# Nanobody design against a Granulicella AraC-family transcriptional regulator

Target sequence: MRFKDLLGQTPLEYVTEWRMQKAMQLLEQRDKKLADVARSVGYESDAAFSKAFKRVVGASPREYLKRGVGDCDQSL

Starting nanobody, numbered sequentially along the chain: QVQLQQSGGGLVQAGGSLRLSCAASGRTGGYNAMGWFRQAPGKEREFVGGIALITGKTTYADSVRGRFTISRDDAKATVYLQMNSLKPEDTAVYYCATARFILGTESPSRYDIWGQGTQVTVSS

Predicted structure:
């Protein structure tokens, strides 16, 4: 019995979110390349990783990184 | 860890307006969605509206669309719920909450951190 079925998620949805949580952590480390992050969380394609990341997180990996670097009015 | 402090709320006549605030403090990294929920006595929490924190995109439950507006002040780490044209059926405890991901955020189970709740009472 899969615990996550009780929360309304399929096993694939749960794994995808776990991968994206790990990806966010890795992207916050300096000197990580996008391709290395994608591979670390199980994606062979940078494009597939970026698409999944944007769908789940709400912004592309590049947009996610920019919130920490260049926007002067981001406290959220 | 992140904490959410709510303010606003109270008693208002039907047709009136209120603004609720939800201020985030502590470690906010990795949280990408905020949602507003409400719970009337004897009922389950229901989704009111939400915001994707990176893009600012908002969504609303049909019952409040056109009357409620979510906005934010990034400098204060605060999200607001402006409630206009209030009706007696809007009476509830209102909660803000934050989640790591933007998918499925109409469900309360997607949210990790919740504010303490604030009472809104709309008299007829």
């Amino acid at each position: 019995m899969r615990f996550k079925d009780l929360l309304g998620q399929t096993p694939l949805e749960y794994v995808t979110e776990w991968r994206m949580q790990k990806a966010m952590q890795l992207l916050e480390q300096r000197d990580k390349k996008l391709a290395d992050v994608a591979r670390s969380v199980g994606y062979e394609s940078d494009a597939a990783f970026s698409k999944a990341f944007k769908r789940v997180v709400g912004a592309s990996p590049r947009e996610y990184l920019k919130r920490g670097v260049g926007d002067c009015d981001q406290s959220l | 860890q992140v904490q959410l402090q709510q303010s606003g709320g109270g008693l208002v006549q039907a047709g009136g307006s209120l603004r609720l605030s939800c201020a985030a403090s502590g470690r906010t990294g990795g949280y990408n969605a905020m949602g507003w929920f409400r719970q009337a006595p004897g009922k389950e929490r229901e989704f009111v509206g939400g915001i994707a924190l990176i893009t600012g995109k908002t969504t609303y439950a049909d019952s409040v669309r056109g009357r409620f507006t979510i906005s934010r002040d990034d400098a204060k780490a605060t999200v607001y719920l402006q409630m206009n044209s209030l009706k007696p059926e809007d009476t509830a405890v209102y909660y803000c909450a934050t989640a790591r991901f933007i998918l499925g955020t109409e469900s309360p189970s997607r949210y990790d951190i919740w504010g303490q709740g604030t009472q809104v009472t709309v008299s007829s």

All structures and binding changes were predicted and scored computationally, not measured in the lab.

## Trial 1

The nanobody received G30A in CDR1 and L53F and I54V in CDR2. G30 had grazed target M24, E28 and Y64. L53 and I54 had made backbone hydrogen bonds to target R67, with I54 also packing against A59, Y64 and R67.

The variant was inferior to the starting design by the score and had no reliable pose. Shortening I54 may have weakened its packing.

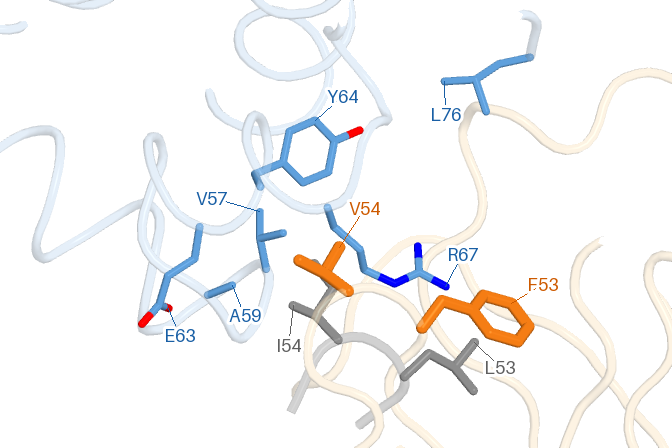
I54V and L53F near target A59, Y64 and R67, with old side chains gray, new ones orange and target residues blue. Only one of the repeated predictions is pictured each time, with dashes for its possible hydrogen bonds; the text goes by what most predictions agree on, which may be fewer bonds.

## Trial 2

T55H changed a CDR2 residue that brushed target G58. I102E replaced a CDR3 residue that lay against target V57 and G58 and hydrogen-bonded to V56, backbone to backbone.

The pair was predicted to destabilize the complex, and its placement was uncertain. A carboxylate may have suited this nonpolar stretch poorly.

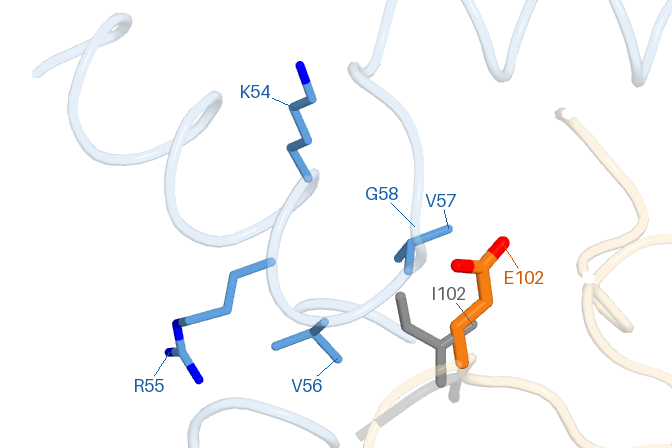
I102E beside target V56, V57 and G58.

## Trial 3

L103V and R110N altered CDR3, where L103 rested on target V56 and R110 formed a salt bridge with target E17.

A predicted loss followed, without a dependable pose. Asparagine cannot supply the positive charge that paired with E17, which offered one plausible explanation.

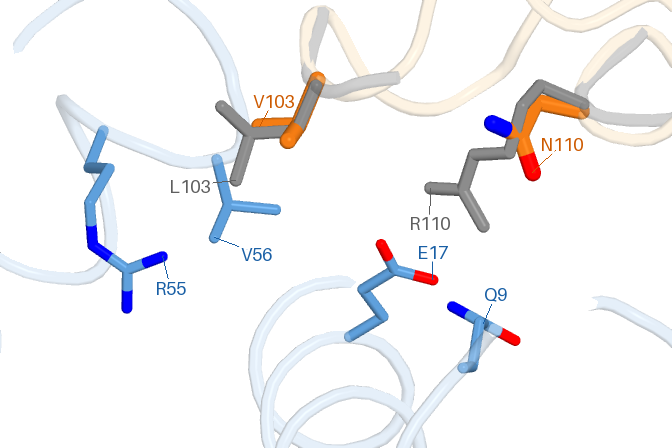
L103V and R110N, overlaid on the earlier pose, near target E17 and V56.

## Trial 4

N32M, I102H and L103Q replaced residues that contacted target V57, V56–G58 and V56, respectively.

The score was essentially unchanged, and the starting design remained the current lead. In a shifted pose, M32 reached target M24, V57 and Y64. H102 kept its predecessor's contacts, while Q103 packed on R55 and V56 and added a backbone hydrogen bond to V56. Binder T55 gained target A59, but R100 lost target Q21 and F101 lost M20 and V57, perhaps cancelling the additions.

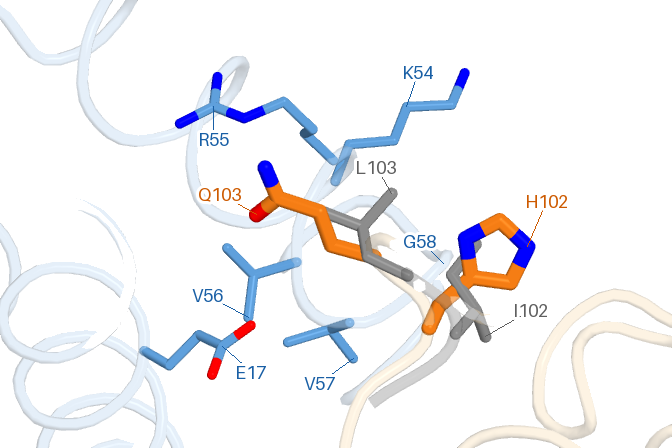
I102H and L103Q along target R55–G58.

## Trial 5

L53P changed the CDR2 residue whose backbone bonded to target R67, and R100H replaced a CDR3 side chain lying against target Q21.

By the score, the variant was inferior, and no convincing pose emerged. Proline may have distorted CDR2, although its effect could not be separated from the histidine's.

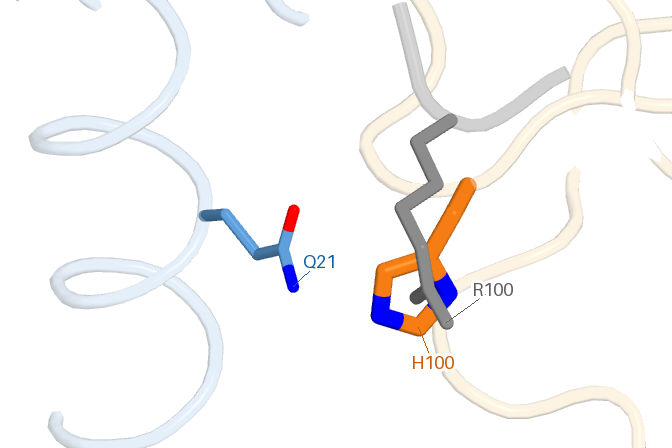
R100H, overlaid on the earlier pose, beside target Q21.

## Trial 6

A52L enlarged a CDR2 residue with no persistent target contact. I102Y and L103A changed the CDR3 pair running along target V56–G58.

Together they were predicted to destabilize the complex, leaving the binding mode unresolved. Alanine may have covered V56 too sparsely, but no substitution was tested alone.

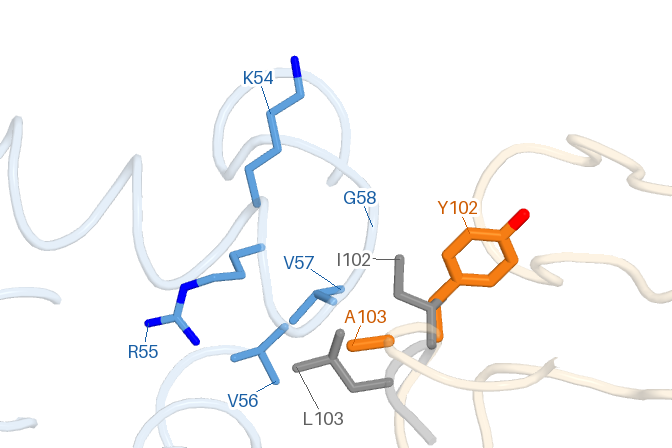
I102Y and L103A along target V56–G58.

## Trial 7

G30D, R100T and I102P were combined. G30 had sat lightly against target M24, E28 and Y64, R100 against Q21, and I102 along V56–G58.

The result was a predicted loss with no trustworthy pose. Proline lacks an amide hydrogen and may have disrupted backbone pairing with V56, while aspartate could have been repelled by E28.

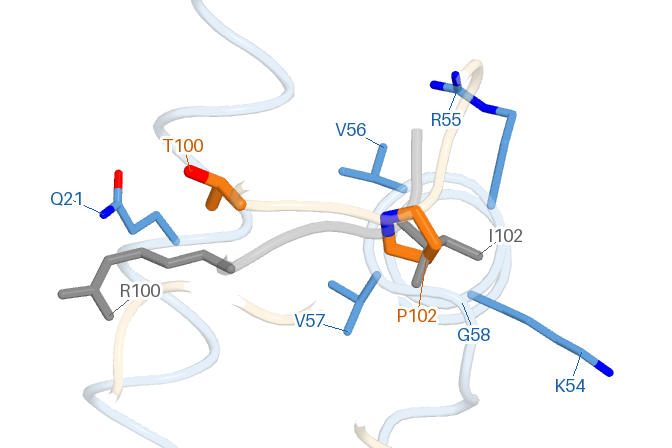
I102P and R100T near target Q21 and V56–G58.

## Trial 8

L53F and I54R changed the CDR2 pair bonded to target R67, and I102V shortened the side chain over target V57 and G58.

This design was inferior by the score and could not be placed reliably. Arginine at 54 would have brought a like charge toward R67, a possible liability.

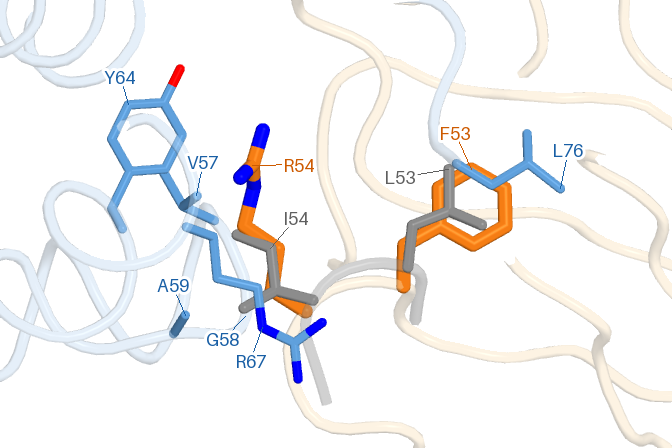
I54R and L53F near target A59, Y64 and R67.

## Trial 9

F101L and I102Y were paired in CDR3. F101 had spread across target E17, M20, Q21, M24, V56 and V57, while I102 followed V56–G58.

The pair produced a large predicted gain and became the current lead. The pose shifted, with L101 touching only E17, Q21 and V56, and Y102 retaining the isoleucine's contacts. Binder L103 added a backbone hydrogen bond to V56, I54 reached target E63, and T55 reached A59. The I54 hydrogen bond to R67 and the R100 packing on Q21 disappeared.

The smaller leucine may have let both loops seat better. Because I102Y had also appeared in trial 6, its value could depend on its neighbors.

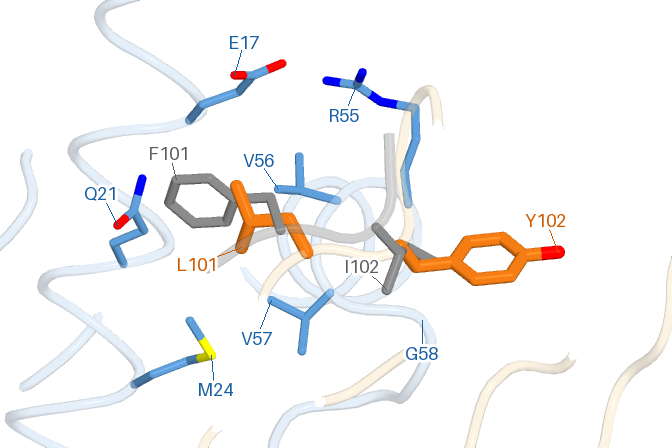
F101L and I102Y among target E17, Q21, M24 and V56–G58.

## Trial 10

CDR3 received L101R, G104R and R110Y. L101 had packed against target E17, Q21 and V56, G104 had no lasting contact, and R110 paired with E17.

The variant was far inferior to the current lead by the score, with no credible pose. Losing the salt bridge and crowding a charge against V56 were both plausible causes.

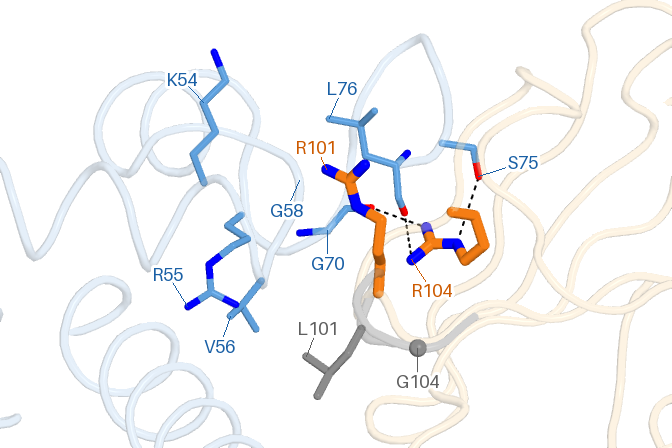
L101R and G104R with target K54, R55, V56 and G58.

## Trial 11

I54Y enlarged the side chain against target A59, E63, Y64 and R67. Y102L removed the ring over target V57 and G58, and R110D reversed the charge facing E17.

These substitutions were predicted to destabilize the complex severely, and the pose was indeterminate. Repulsion between D110 and E17 may have contributed.

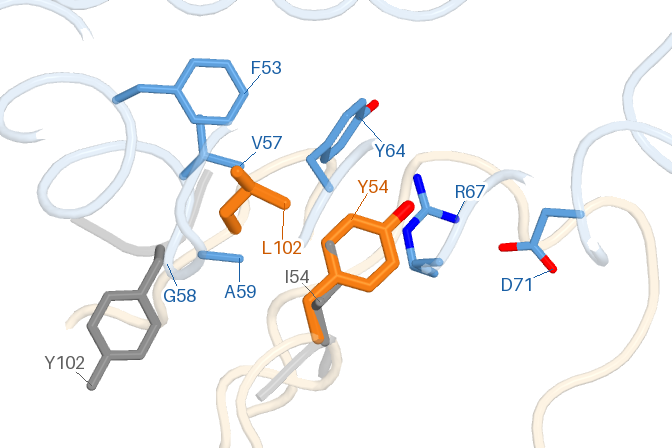
Y102L and I54Y, overlaid on the earlier pose, near target V57–A59, Y64 and R67.

## Trial 12

R27E in CDR1 accompanied R100K and G104A in CDR3. Of the old residues, only R100 consistently touched the target, grazing M24.

The outcome was a predicted loss. The nanobody adopted a different pose, with a backbone hydrogen bond between K100 and target R67, A104 brushing M24, and E27 making no regular contact. Replacing the flexible glycine may have reshaped CDR3.

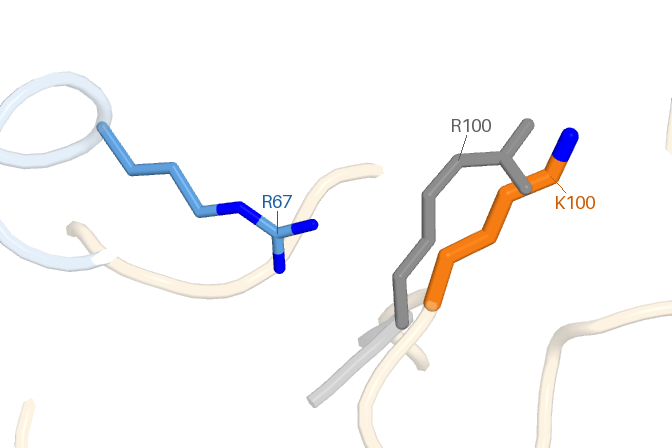
R100K near target R67, with the old binder overlaid on the new pose.

## Trial 13

A33V, A52H and S109Q placed one substitution in each CDR. A52 had skimmed target G58, while A33 and S109 had no persistent contacts.

The variant was superior by the score and became the current lead. H52 packed on G58 and hydrogen-bonded to the backbone of target V57. Q109 grazed target L7, V33 remained without steady contact, and binder N32 lost its packing on V57. The histidine's new bond offered the likeliest explanation, though it was not isolated.

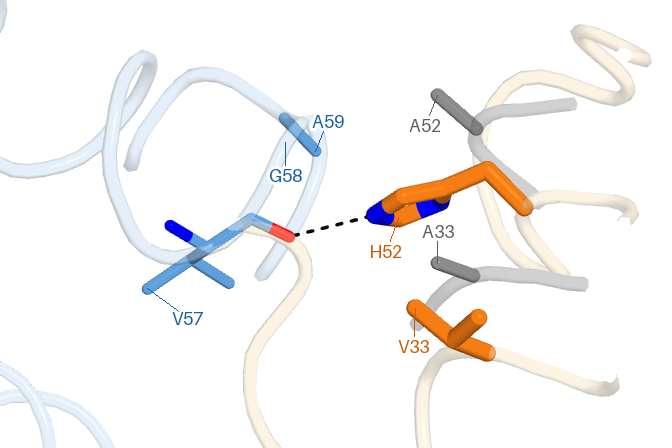
A52H and A33V near target V57, G58 and A59.

## Trial 14

G29V changed CDR1, where G29 had a backbone hydrogen bond to target D73. In CDR3, L103V replaced a residue packed and backbone-bonded to target V56, and T105Q altered one without regular contact.

The set was predicted to stabilize the complex and was carried forward as the current lead. V29 packed against target E28 in place of the D73 bond. V103 kept both V56 interactions and also reached E17, while Q105 stayed clear. The added packing may explain the gain, which also suggested that R110N or the earlier background lay behind the loss in trial 3.

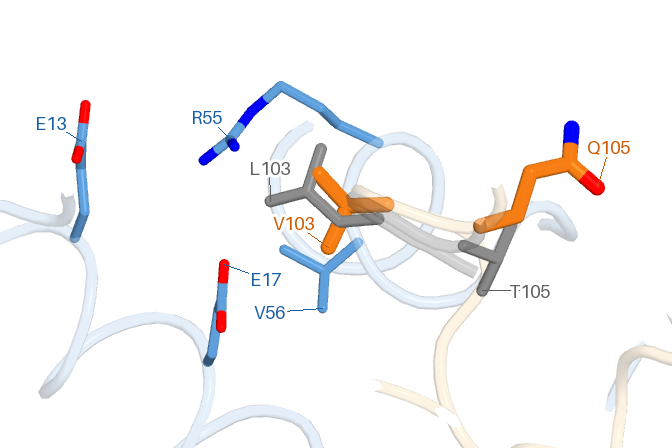
L103V and T105Q near target E17, R55 and V56.

## Trial 15

G30S, H52Y and L101F were introduced together. G30 had brushed target M24, E28 and Y64. H52 had bonded to V57 and rested on G58, and L101 had contacted E17, Q21 and V56.

A large predicted loss resulted, with no well-defined pose. Tyrosine may have been unable to reproduce the histidine's bond, and phenylalanine may have undone the seating reached in trial 9.

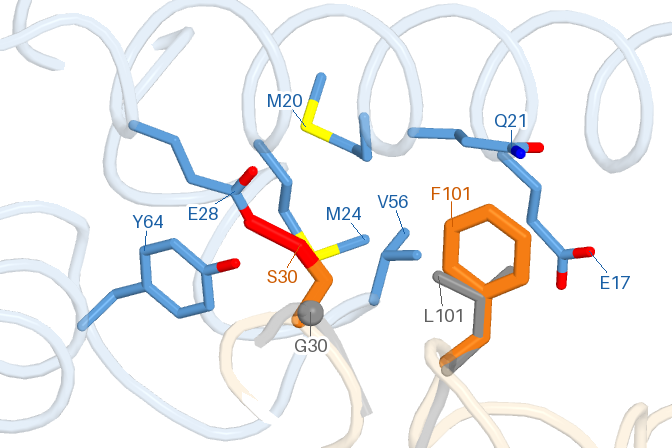
L101F and G30S near target E17, Q21, M24, E28, V56 and Y64.

## Trial 16

V29H, Y102P and Q109F replaced residues that packed on target E28, paired along V56–G58 and grazed L7, respectively.

The design scored as far inferior to the current lead and lacked a reliable pose. As in trial 7, proline at 102 may have broken the backbone pairing with V56.

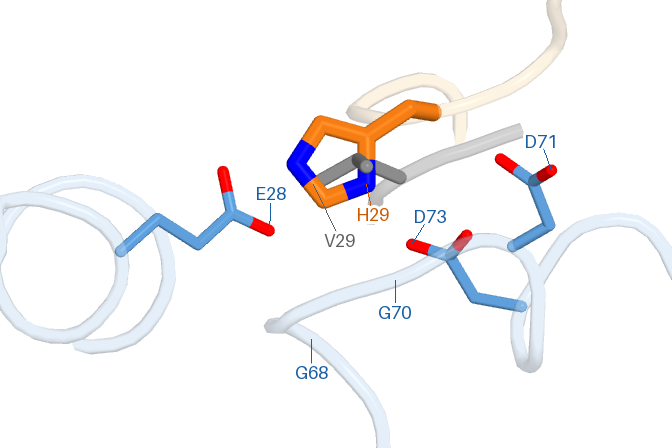
V29H near target E28, D71 and D73.

## Trial 17

Y31R changed a CDR1 residue without steady target contact, and R100W replaced one lightly touching target Q21 and M24.

The pair was predicted to destabilize the complex. R31 made no consistent contact either, and W100 merely grazed M24. These small contact changes did not explain the loss.

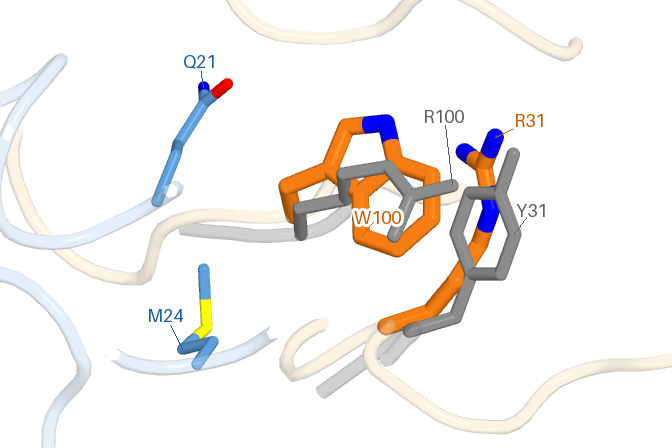
R100W and Y31R with target Q21 and M24.

## Trial 18

CDR1 received G26Y, T28Q and N32K. G26 had no lasting contact, T28 brushed target L76, and N32 lay loosely against target M24, V57 and Y64.

The predicted loss was large, and the pose was unresolved. That hydrophobic patch had accommodated methionine in trial 4 but may have disfavored charged lysine. Replacing G26 could also have strained the loop.

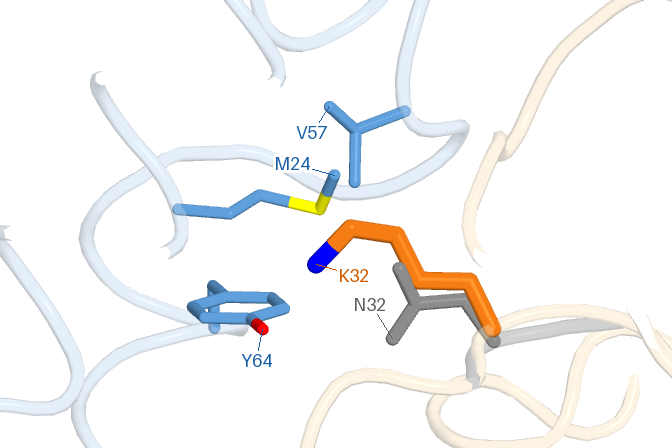
N32K, overlaid on the earlier pose, near target M24, V57 and Y64.

## The best design and what the predictions favor

The best design came from trial 14 and carried G29V, A33V, A52H, F101L, I102Y, L103V, T105Q and S109Q. It was far superior to the start by the score, with a confidently predicted interface.

Final sequence: QVQLQQSGGGLVQAGGSLRLSCAASGRTVGYNVMGWFRQAPGKEREFVGGIHLITGKTTYADSVRGRFTISRDDAKATVYLQMNSLKPEDTAVYYCATARLYVGQESPQRYDIWGQGTQVTVSS

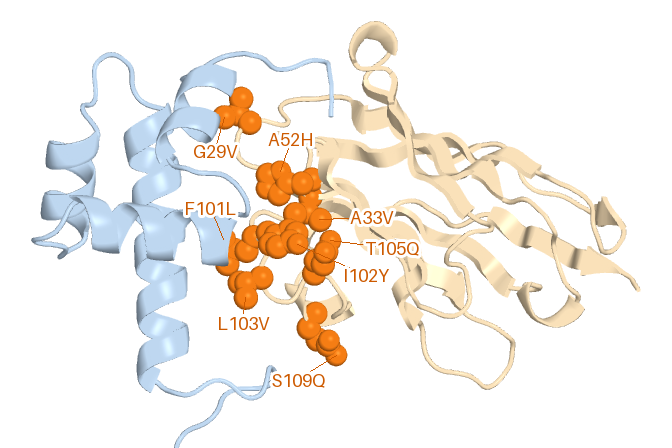
The final complex, with the target pale blue, the binder pale orange and substituted side chains as orange spheres.

The predictions favored a CDR3 that paired with the backbone of target V56 through binder positions 102 and 103. The preferred side chains were a moderate-sized aliphatic at 101 (leucine, against target E17, Q21 and V56), an aromatic at 102 (tyrosine, over V57 and G58) and a compact hydrophobe at 103 (valine, against E17 and V56). Binder R110 supplied a positive charge for E17 and packed on target L7.

In CDR2, the predictions favored histidine at 52, bonding to the target V57 backbone, and isoleucine at 54, against A59, E63, Y64 and R67, with binder T55 also on A59. In CDR1, V29 added packing on target E28.

Predicted losses accompanied proline at 53 or 102, charged side chains at 32, 54, 101 or 102, and every replacement tried for binder G30, I54, R100, G104 or R110. Because substitutions always came in groups, these were cautions about combinations, and no single residue's effect was established.